Designing a minibinder against a ChrR-like cupin domain-containing protein

Target sequence: MALPEVINHQDFLLTLNTNEEQIIKDALPGVDVYPLFLDPENGIWVIRAKFKPGITLPKHFHTGVVHFYTLAGRWNYLEYPDQPQTAGSYLYEPGGSIHTFHCPADSEGADGVMVITGVNVNFDADGNFMFIMDAGWIEQAVVAAAKAQGFTARYIKPGAQARMSDAE

Starting binder sequence: GYQDFLELVYRLYLKLRNADDFEEAKEEVKEEFREFMEENGLDPDEADEFLDDFFDSQDDDELDYEDAYKFMQSMFQFEAEMNQ

Co-folded model of the target and the binder:
Amino acid sequence: MALPEVINHQDFLLTLNTNEEQIIKDALPGVDVYPLFLDPENGIWVIRAKFKPGITLPKHFHTGVVHFYTLAGRWNYLEYPDQPQTAGSYLYEPGGSIHTFHCPADSEGADGVMVITGVNVNFDADGNFMFIMDAGWIEQAVVAAAKAQGFTARYIKPGAQARMSDAE
Amino acid sequence: GYQDFLELVYRLYLKLRNADDFEEAKEEVKEEFREFMEENGLDPDEADEFLDDFFDSQDDDELDYEDAYKFMQSMFQFEAEMNQ
Repeated sequence: MALPEVINHQDFLLTLNTNEEQIIKDALPGVDVYPLFLDPENGIWVIRAKFKPGITLPKHFHTGVVHFYTLAGRWNYLEYPDQPQTAGSYLYEPGGSIHTFHCPADSEGADGVMVITGVNVNFDADGNFMFIMDAGWIEQAVVAAAKAQGFTARYIKPGAQARMSDAE
Repeated sequence: GYQDFLELVYRLYLKLRNADDFEEAKEEVKEEFREFMEENGLDPDEADEFLDDFFDSQDDDELDYEDAYKFMQSMFQFEAEMNQ
């Protein structure tokens, strides 16, 4: 079924099945990633990530909303020890909160899908700025990591191709 | 460019992380970083100094995840200063 002609719309779906994709190992140390949807222009990034038992990620601040669906395992933010996340957990993360991801050493690790809006601002243990992760940085990182592992990262990249109105 | 540098970071990290012989991996990583510097018209002795300083701060024969984050952070800082 097609949309009316006056709607400028793509009329096909894109599917990515992570069970058929090669995972990018250590996209961050201790975190294996399937990139799904990376939109640097609008600042939206969607990934499935597998976290090794015993890891604690750098403390970070999200500028936008994050939706985190846990598929398996167990993890929590250190700031919220009373909110363990397990299979079936949906976590709403408001923009502006500070989080330190922790996957307990006595767990199987964690596996989840995240829809992330905006950027992560990461800090070291002393509270100093480390680096920023956004959809654009994540795209560069997964491309580089996959290439270093001998394959080409496969993910959905939407967005308009910017042109001056008088370009070819 | 930055993409080539990121690829270098991941290649070096993975060699250290997956090494059967960590000391041999250190030498391989130093040579690869020197080559990258030379290919980009940069001073390879700066890469040697960076890696020697990083490895001198280590006290074991493997790169655990905490050290891996320090390695990546240091590489990102190195790239930022190199382009300053």

The structures here are models, and every statement about binding is a prediction drawn from them rather than a measurement.

With the starting binder as the template, what does F76Y in helix 4 do? The replacement is predicted to be tolerated, with no real gain, so the template stays. Binder F76 rests against target W137, whereas tyrosine only grazes it. Loosening this contact appears to cost little.

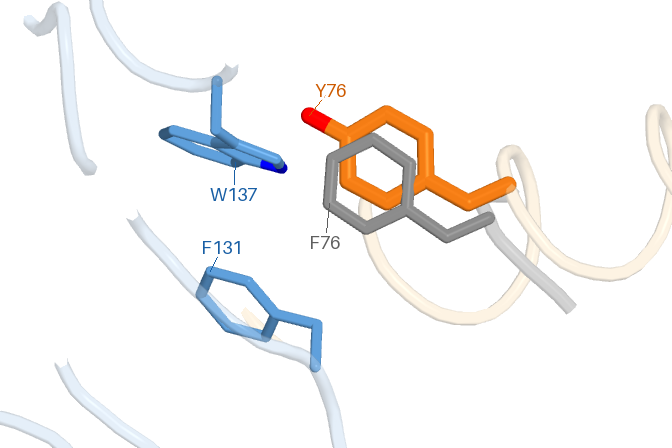
Binder F76Y beside target F131 and W137, with the old side chain gray, the new one orange and target residues blue. Only one of the repeated predictions is pictured each time, with dashes for its possible hydrogen bonds; the description keeps to bonds found in a majority of the models.

How does M72V, also in helix 4, fare? This candidate is computed to be strongly unfavorable and is dropped. The long, flexible methionine reaches target P29, while valine finds no lasting partner. Lost nonpolar contact with the proline ring is a likely cause, and valine's poorer fit to helices may contribute.

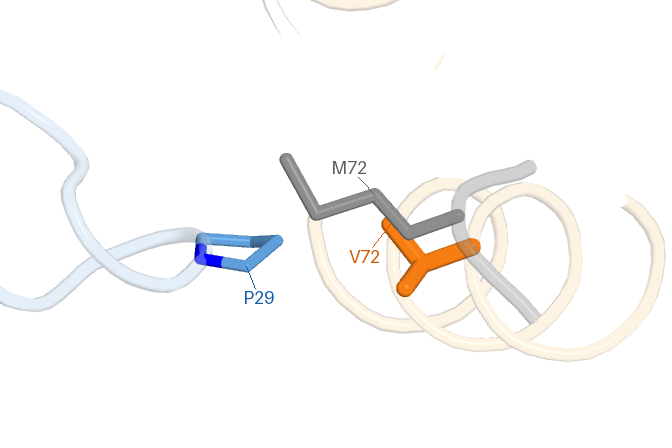
Binder M72V beside target P29.

What follows from L14Y in helix 1? It is predicted to be advantageous and becomes the template. Leucine meets only target Q149. Tyrosine lies against target D26, A145, A148 and Q149, and hydrogen-bonds to Q149 and the backbone of K25 and D26. A longer side chain with a polar tip seems well suited to bridging the target's loop and helix.

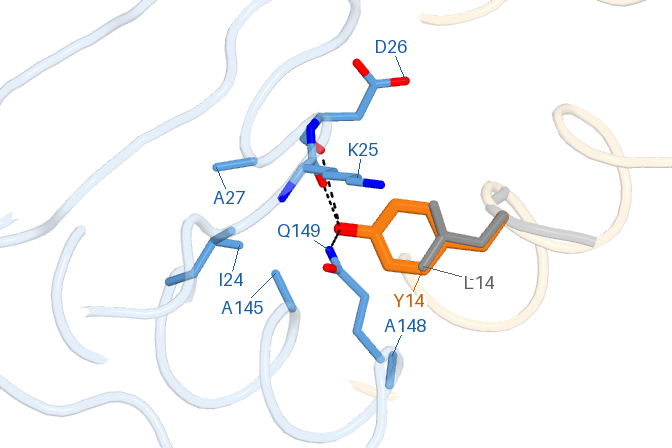
Binder L14Y among target K25, D26, A145, A148 and Q149.

What happens with Y13M+Q73G, in helices 1 and 4? The pair is computed to be neutral and is not kept. Binder Y13 hydrogen-bonds to target D26 and sits against D26 and P29, but methionine merely brushes D26. Glycine gives up most of Q73's contact with target M130. The contacts do not explain why these losses cost so little.

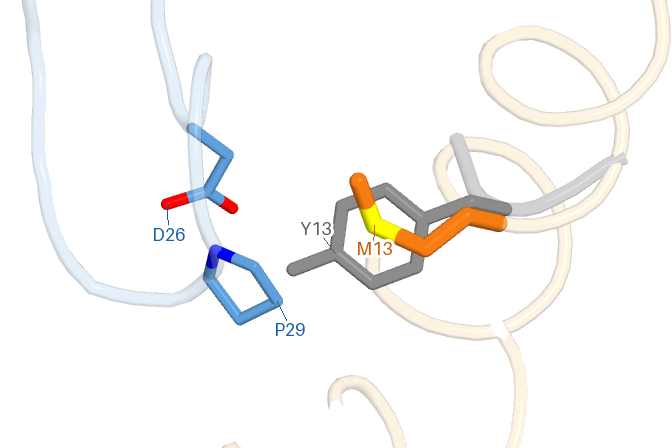
Binder Y13M beside target D26 and P29.

And Y13H on its own? This replacement is predicted to be severely damaging, and the template is unchanged. Histidine still touches target D26 but loses the hydrogen bond and the contact with P29. Methionine loses those too, so they are an incomplete explanation. Here the neighboring binder Y14 also loses its bond to the D26 backbone, which may matter more.

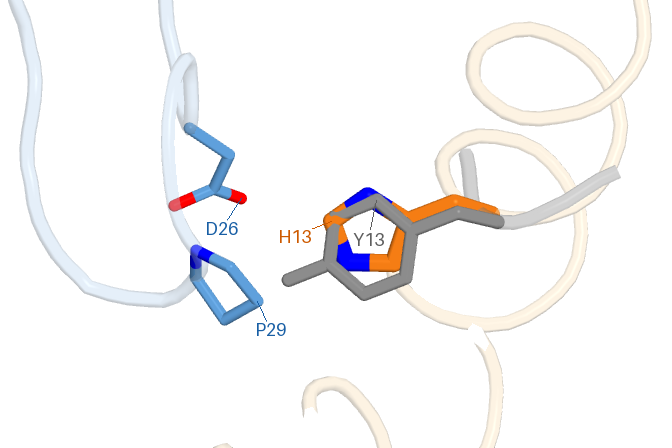
Binder Y13H beside target D26 and P29.

How does Q3L+Y13R, both in helix 1, compare with the template? It is computed to be highly unfavorable and is set aside. Leucine trades Q3's hydrogen bond to the target Q140 backbone for wider contact, spanning Q140, V143 and A144, and binder E7 now reaches A148. Arginine keeps touching target P29 and bonds to the D26 backbone, without forming a salt bridge. Meanwhile binder Y14 loses its backbone bonds to K25 and D26 and its contact with A148. That disturbance is a plausible cause, though neither replacement can be singled out.

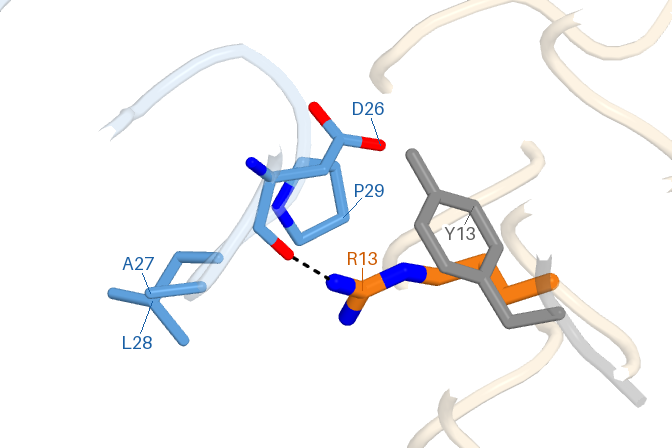
Binder Y13R beside target D26, A27, L28 and P29.

What is the effect of Y10F+F76L, in helices 1 and 4? The combination is predicted to be damaging and goes no further. Phenylalanine preserves Y10's contacts with target A27, A141, A144 and A145, but has no hydroxyl to bond to the A27 backbone. In this template F76 meets target F131 and W137, while leucine retains just a faint touch on W137. Since F76Y is tolerated, the missing hydroxyl is the likelier culprit, but it is not tested alone.

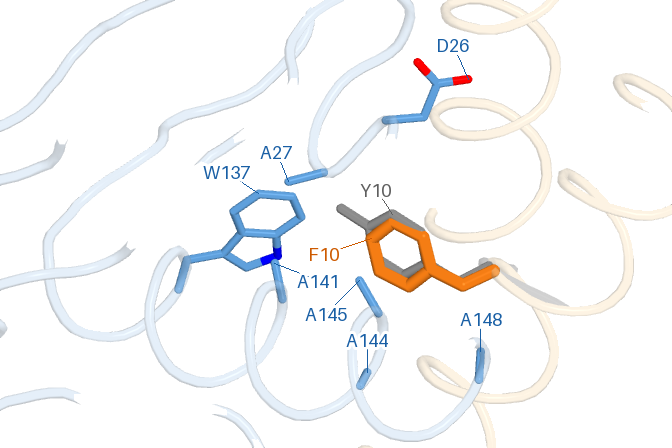
Binder Y10F among target A27, A141, A144 and A145.

Where does Q3N+Y69I, again in helices 1 and 4, lead? This candidate is computed to be unfavorable, so the template stands. The shorter asparagine loses Q3's backbone bond and hardly reaches target Q140. Binder Y69 fits against target L28, P29, L57 and P58 and bonds to the P29 backbone; isoleucine keeps only the contacts with the prolines. New contacts from binder R17, Q73 and Q77 to target D26, P58 and M130, respectively, apparently fail to compensate. Either shortened side chain could be responsible.

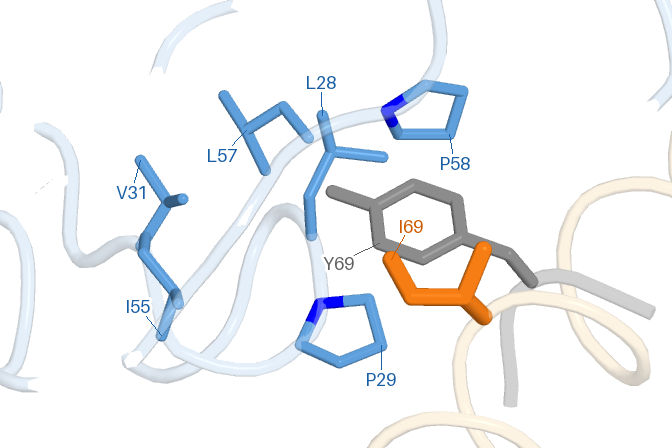
Binder Y69I among target L28, P29, L57 and P58.

What does Y2F do at the start of helix 1? It is predicted to be very damaging and is discarded. Tyrosine hydrogen-bonds to target W137 and leans on both W137 and Q140, while phenylalanine touches only Q140. The hydroxyl may help seat the ring against the tryptophan, so removing it could cost both the bond and the packing.

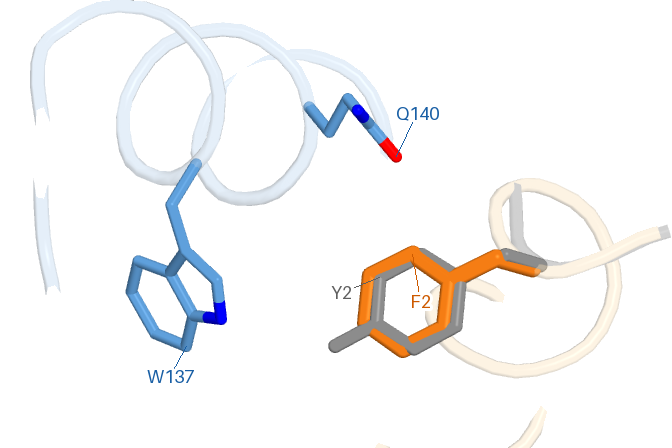
Binder Y2F beside target W137 and Q140.

How does the binder respond to L6V+F76H, in helices 1 and 4? The pair is predicted to be tolerated, without improving on the template, and is not adopted. L6 touches target Q140, A141 and A144, and the smaller valine keeps only A144. Histidine lets go of target F131 and W137. Elsewhere, binder Y69 loses contact with target L28, and binder Y2 loses its bond to W137. Positions 6 and 76 thus look forgiving, and loss of that bond alone probably cannot explain the Y2F result.

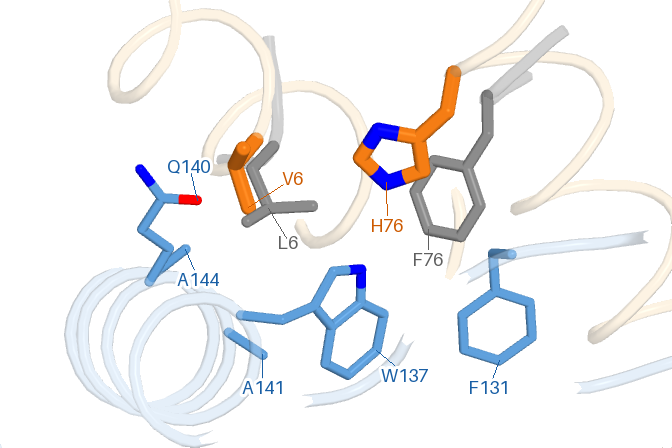
Binder L6V+F76H with target F131, W137, Q140, A141 and A144.

What comes of Y65D+Y69W, both in helix 4? This candidate is computed to be favorable and takes over as the template. Aspartate exchanges Y65's contacts with target P29, G30 and I55 for a salt bridge to K52. Tryptophan keeps Y69's contacts and its bond to the P29 backbone, and extends to target F131. Binder Q3 also gains a bond to Q140, Y13's bond shifts to the D26 backbone, and R17 comes near the similarly charged target K52. Charge pairing and fuller coverage of a hydrophobic patch are both reasonable explanations, but their shares cannot be separated.

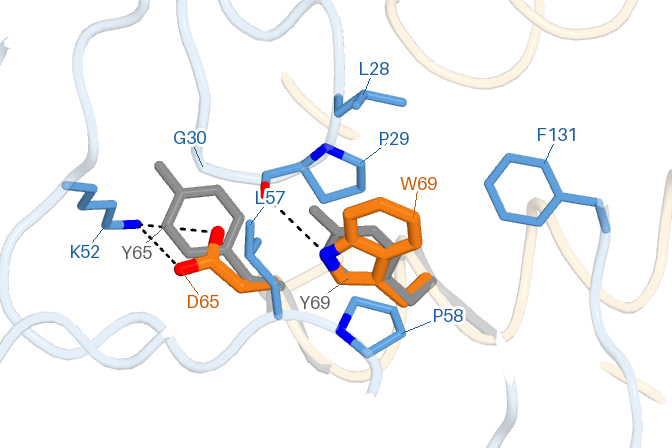
Binder Y65D+Y69W among target L28, P29, K52, L57, P58 and F131.

What about E7L in helix 1? The replacement is computed to make little difference, and E7 stays. Glutamate lies against target A144 and K147 and forms a salt bridge with the lysine. Leucine keeps both contacts and adds A148, but the salt bridge goes, as does binder Q3's new bond to Q140. Added nonpolar contact may roughly balance the polar losses.

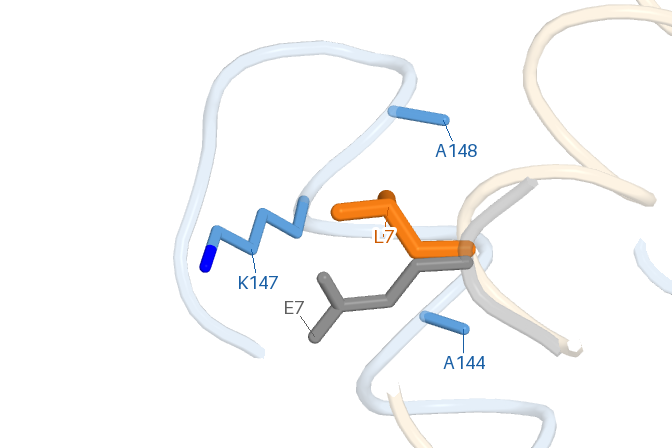
Binder E7L beside target A144, K147 and A148.

How does Y10M+W69F, in helices 1 and 4, turn out? It is predicted to be heavily damaging and is not carried forward. Methionine keeps target A144 and A145 but loses A141 and A27, including the backbone bond. Phenylalanine still meets target L28, P29, L57 and P58, but misses F131 and cannot bond to the P29 backbone. Binder Q3 again loses its new bond to Q140. Each replacement removes a ring's hydrogen-bond donor, so both may loosen the hold on the target's A27–P29 stretch.

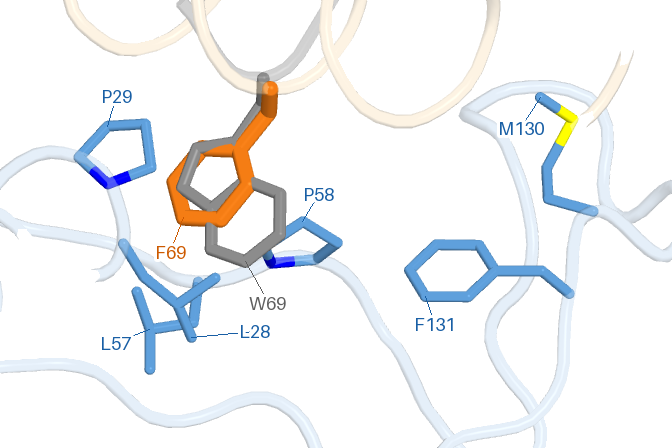
Binder W69F among target L28, P29, L57, P58 and F131.

What results from Y10R+Y13F in helix 1? The pair is computed to be markedly unfavorable, leaving the template as it is. Arginine abandons target A27, A144 and A145 and lies against W137, Q140 and A141. Phenylalanine preserves Y13's contacts with target D26 and P29, minus the backbone bond. Binder Y2 loses its hold on W137, and Q3 its bond to the Q140 backbone. A charged side chain probably suits the alanine-rich surface poorly and may displace these neighbors, although Y13F could share the blame.

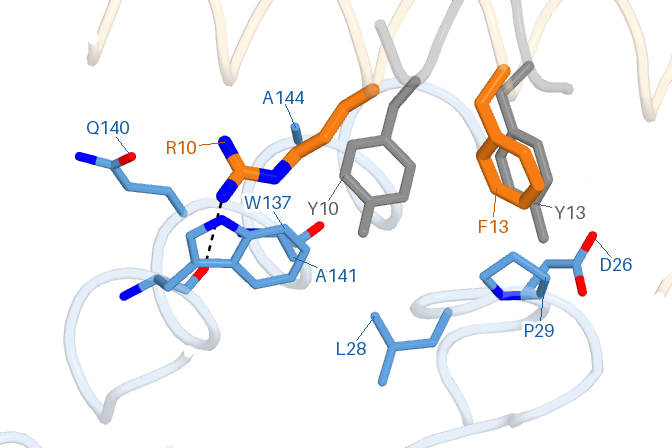
Binder Y10R+Y13F with target D26, P29, W137, Q140, A141 and A144.

What does Y13V do by itself? It is predicted to be damaging and is not retained. Valine loses tyrosine's hold on target D26 and P29 and makes no persistent contact. Binder Y14 loses its contact with D26 and its backbone bonds to K25 and D26, while binder D65 ends up near the likewise negative target D26. Y14 is also disturbed in the histidine and arginine candidates, but not in the tolerated methionine one, suggesting that position 13 partly serves to support its neighbor.

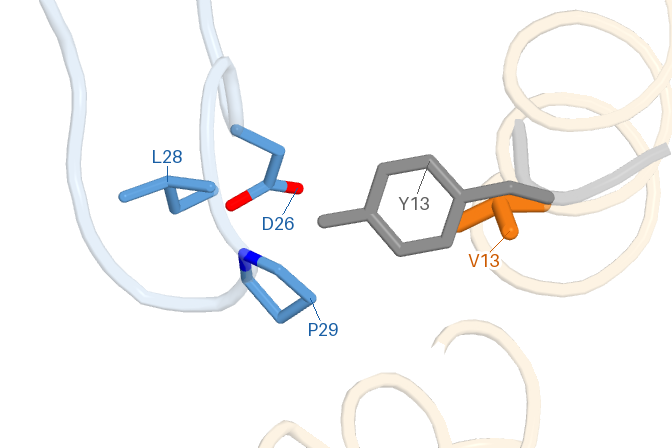
Binder Y13V beside target D26, L28 and P29.

The best design overall carries L14Y+Y65D+Y69W. It is predicted to bind far better than the starting binder, and its interface is modeled with confidence.

Final binder sequence: GYQDFLELVYRLYYKLRNADDFEEAKEEVKEEFREFMEENGLDPDEADEFLDDFFDSQDDDELDDEDAWKFMQSMFQFEAEMNQ

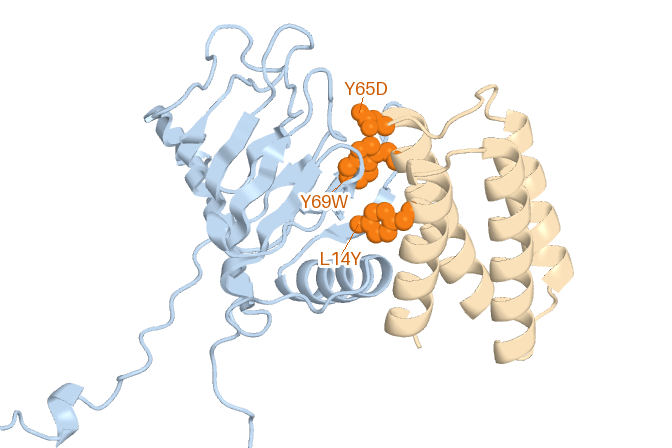
The final complex, with the target pale blue, the binder pale orange and side chains that differ from the start as orange spheres.

The predictions favor a binder that holds the target's K25–P29 stretch with large side chains able to both pack and donate hydrogen bonds. In helix 1, that means tyrosines at 10 and 14, which also cover the alanine-rich target helix, with Y13 alongside and Y2 against target W137. In helix 4, they favor the reach of methionine at 72 toward target P29, and the pairing of tryptophan at 69 on the hydrophobic patch with aspartate at 65 opposite target K52.

Binder positions 6, 7, 73 and 76 appear more flexible, though 6 and 73 are changed only in pairs, as is Q3, whose own role remains uncertain. The predictions argue against phenylalanine at 2, valine at 72, and histidine or valine at 13. On evidence from paired replacements, they also discourage giving up tyrosine at 10 or placing a smaller side chain with no hydrogen-bond donor at 69.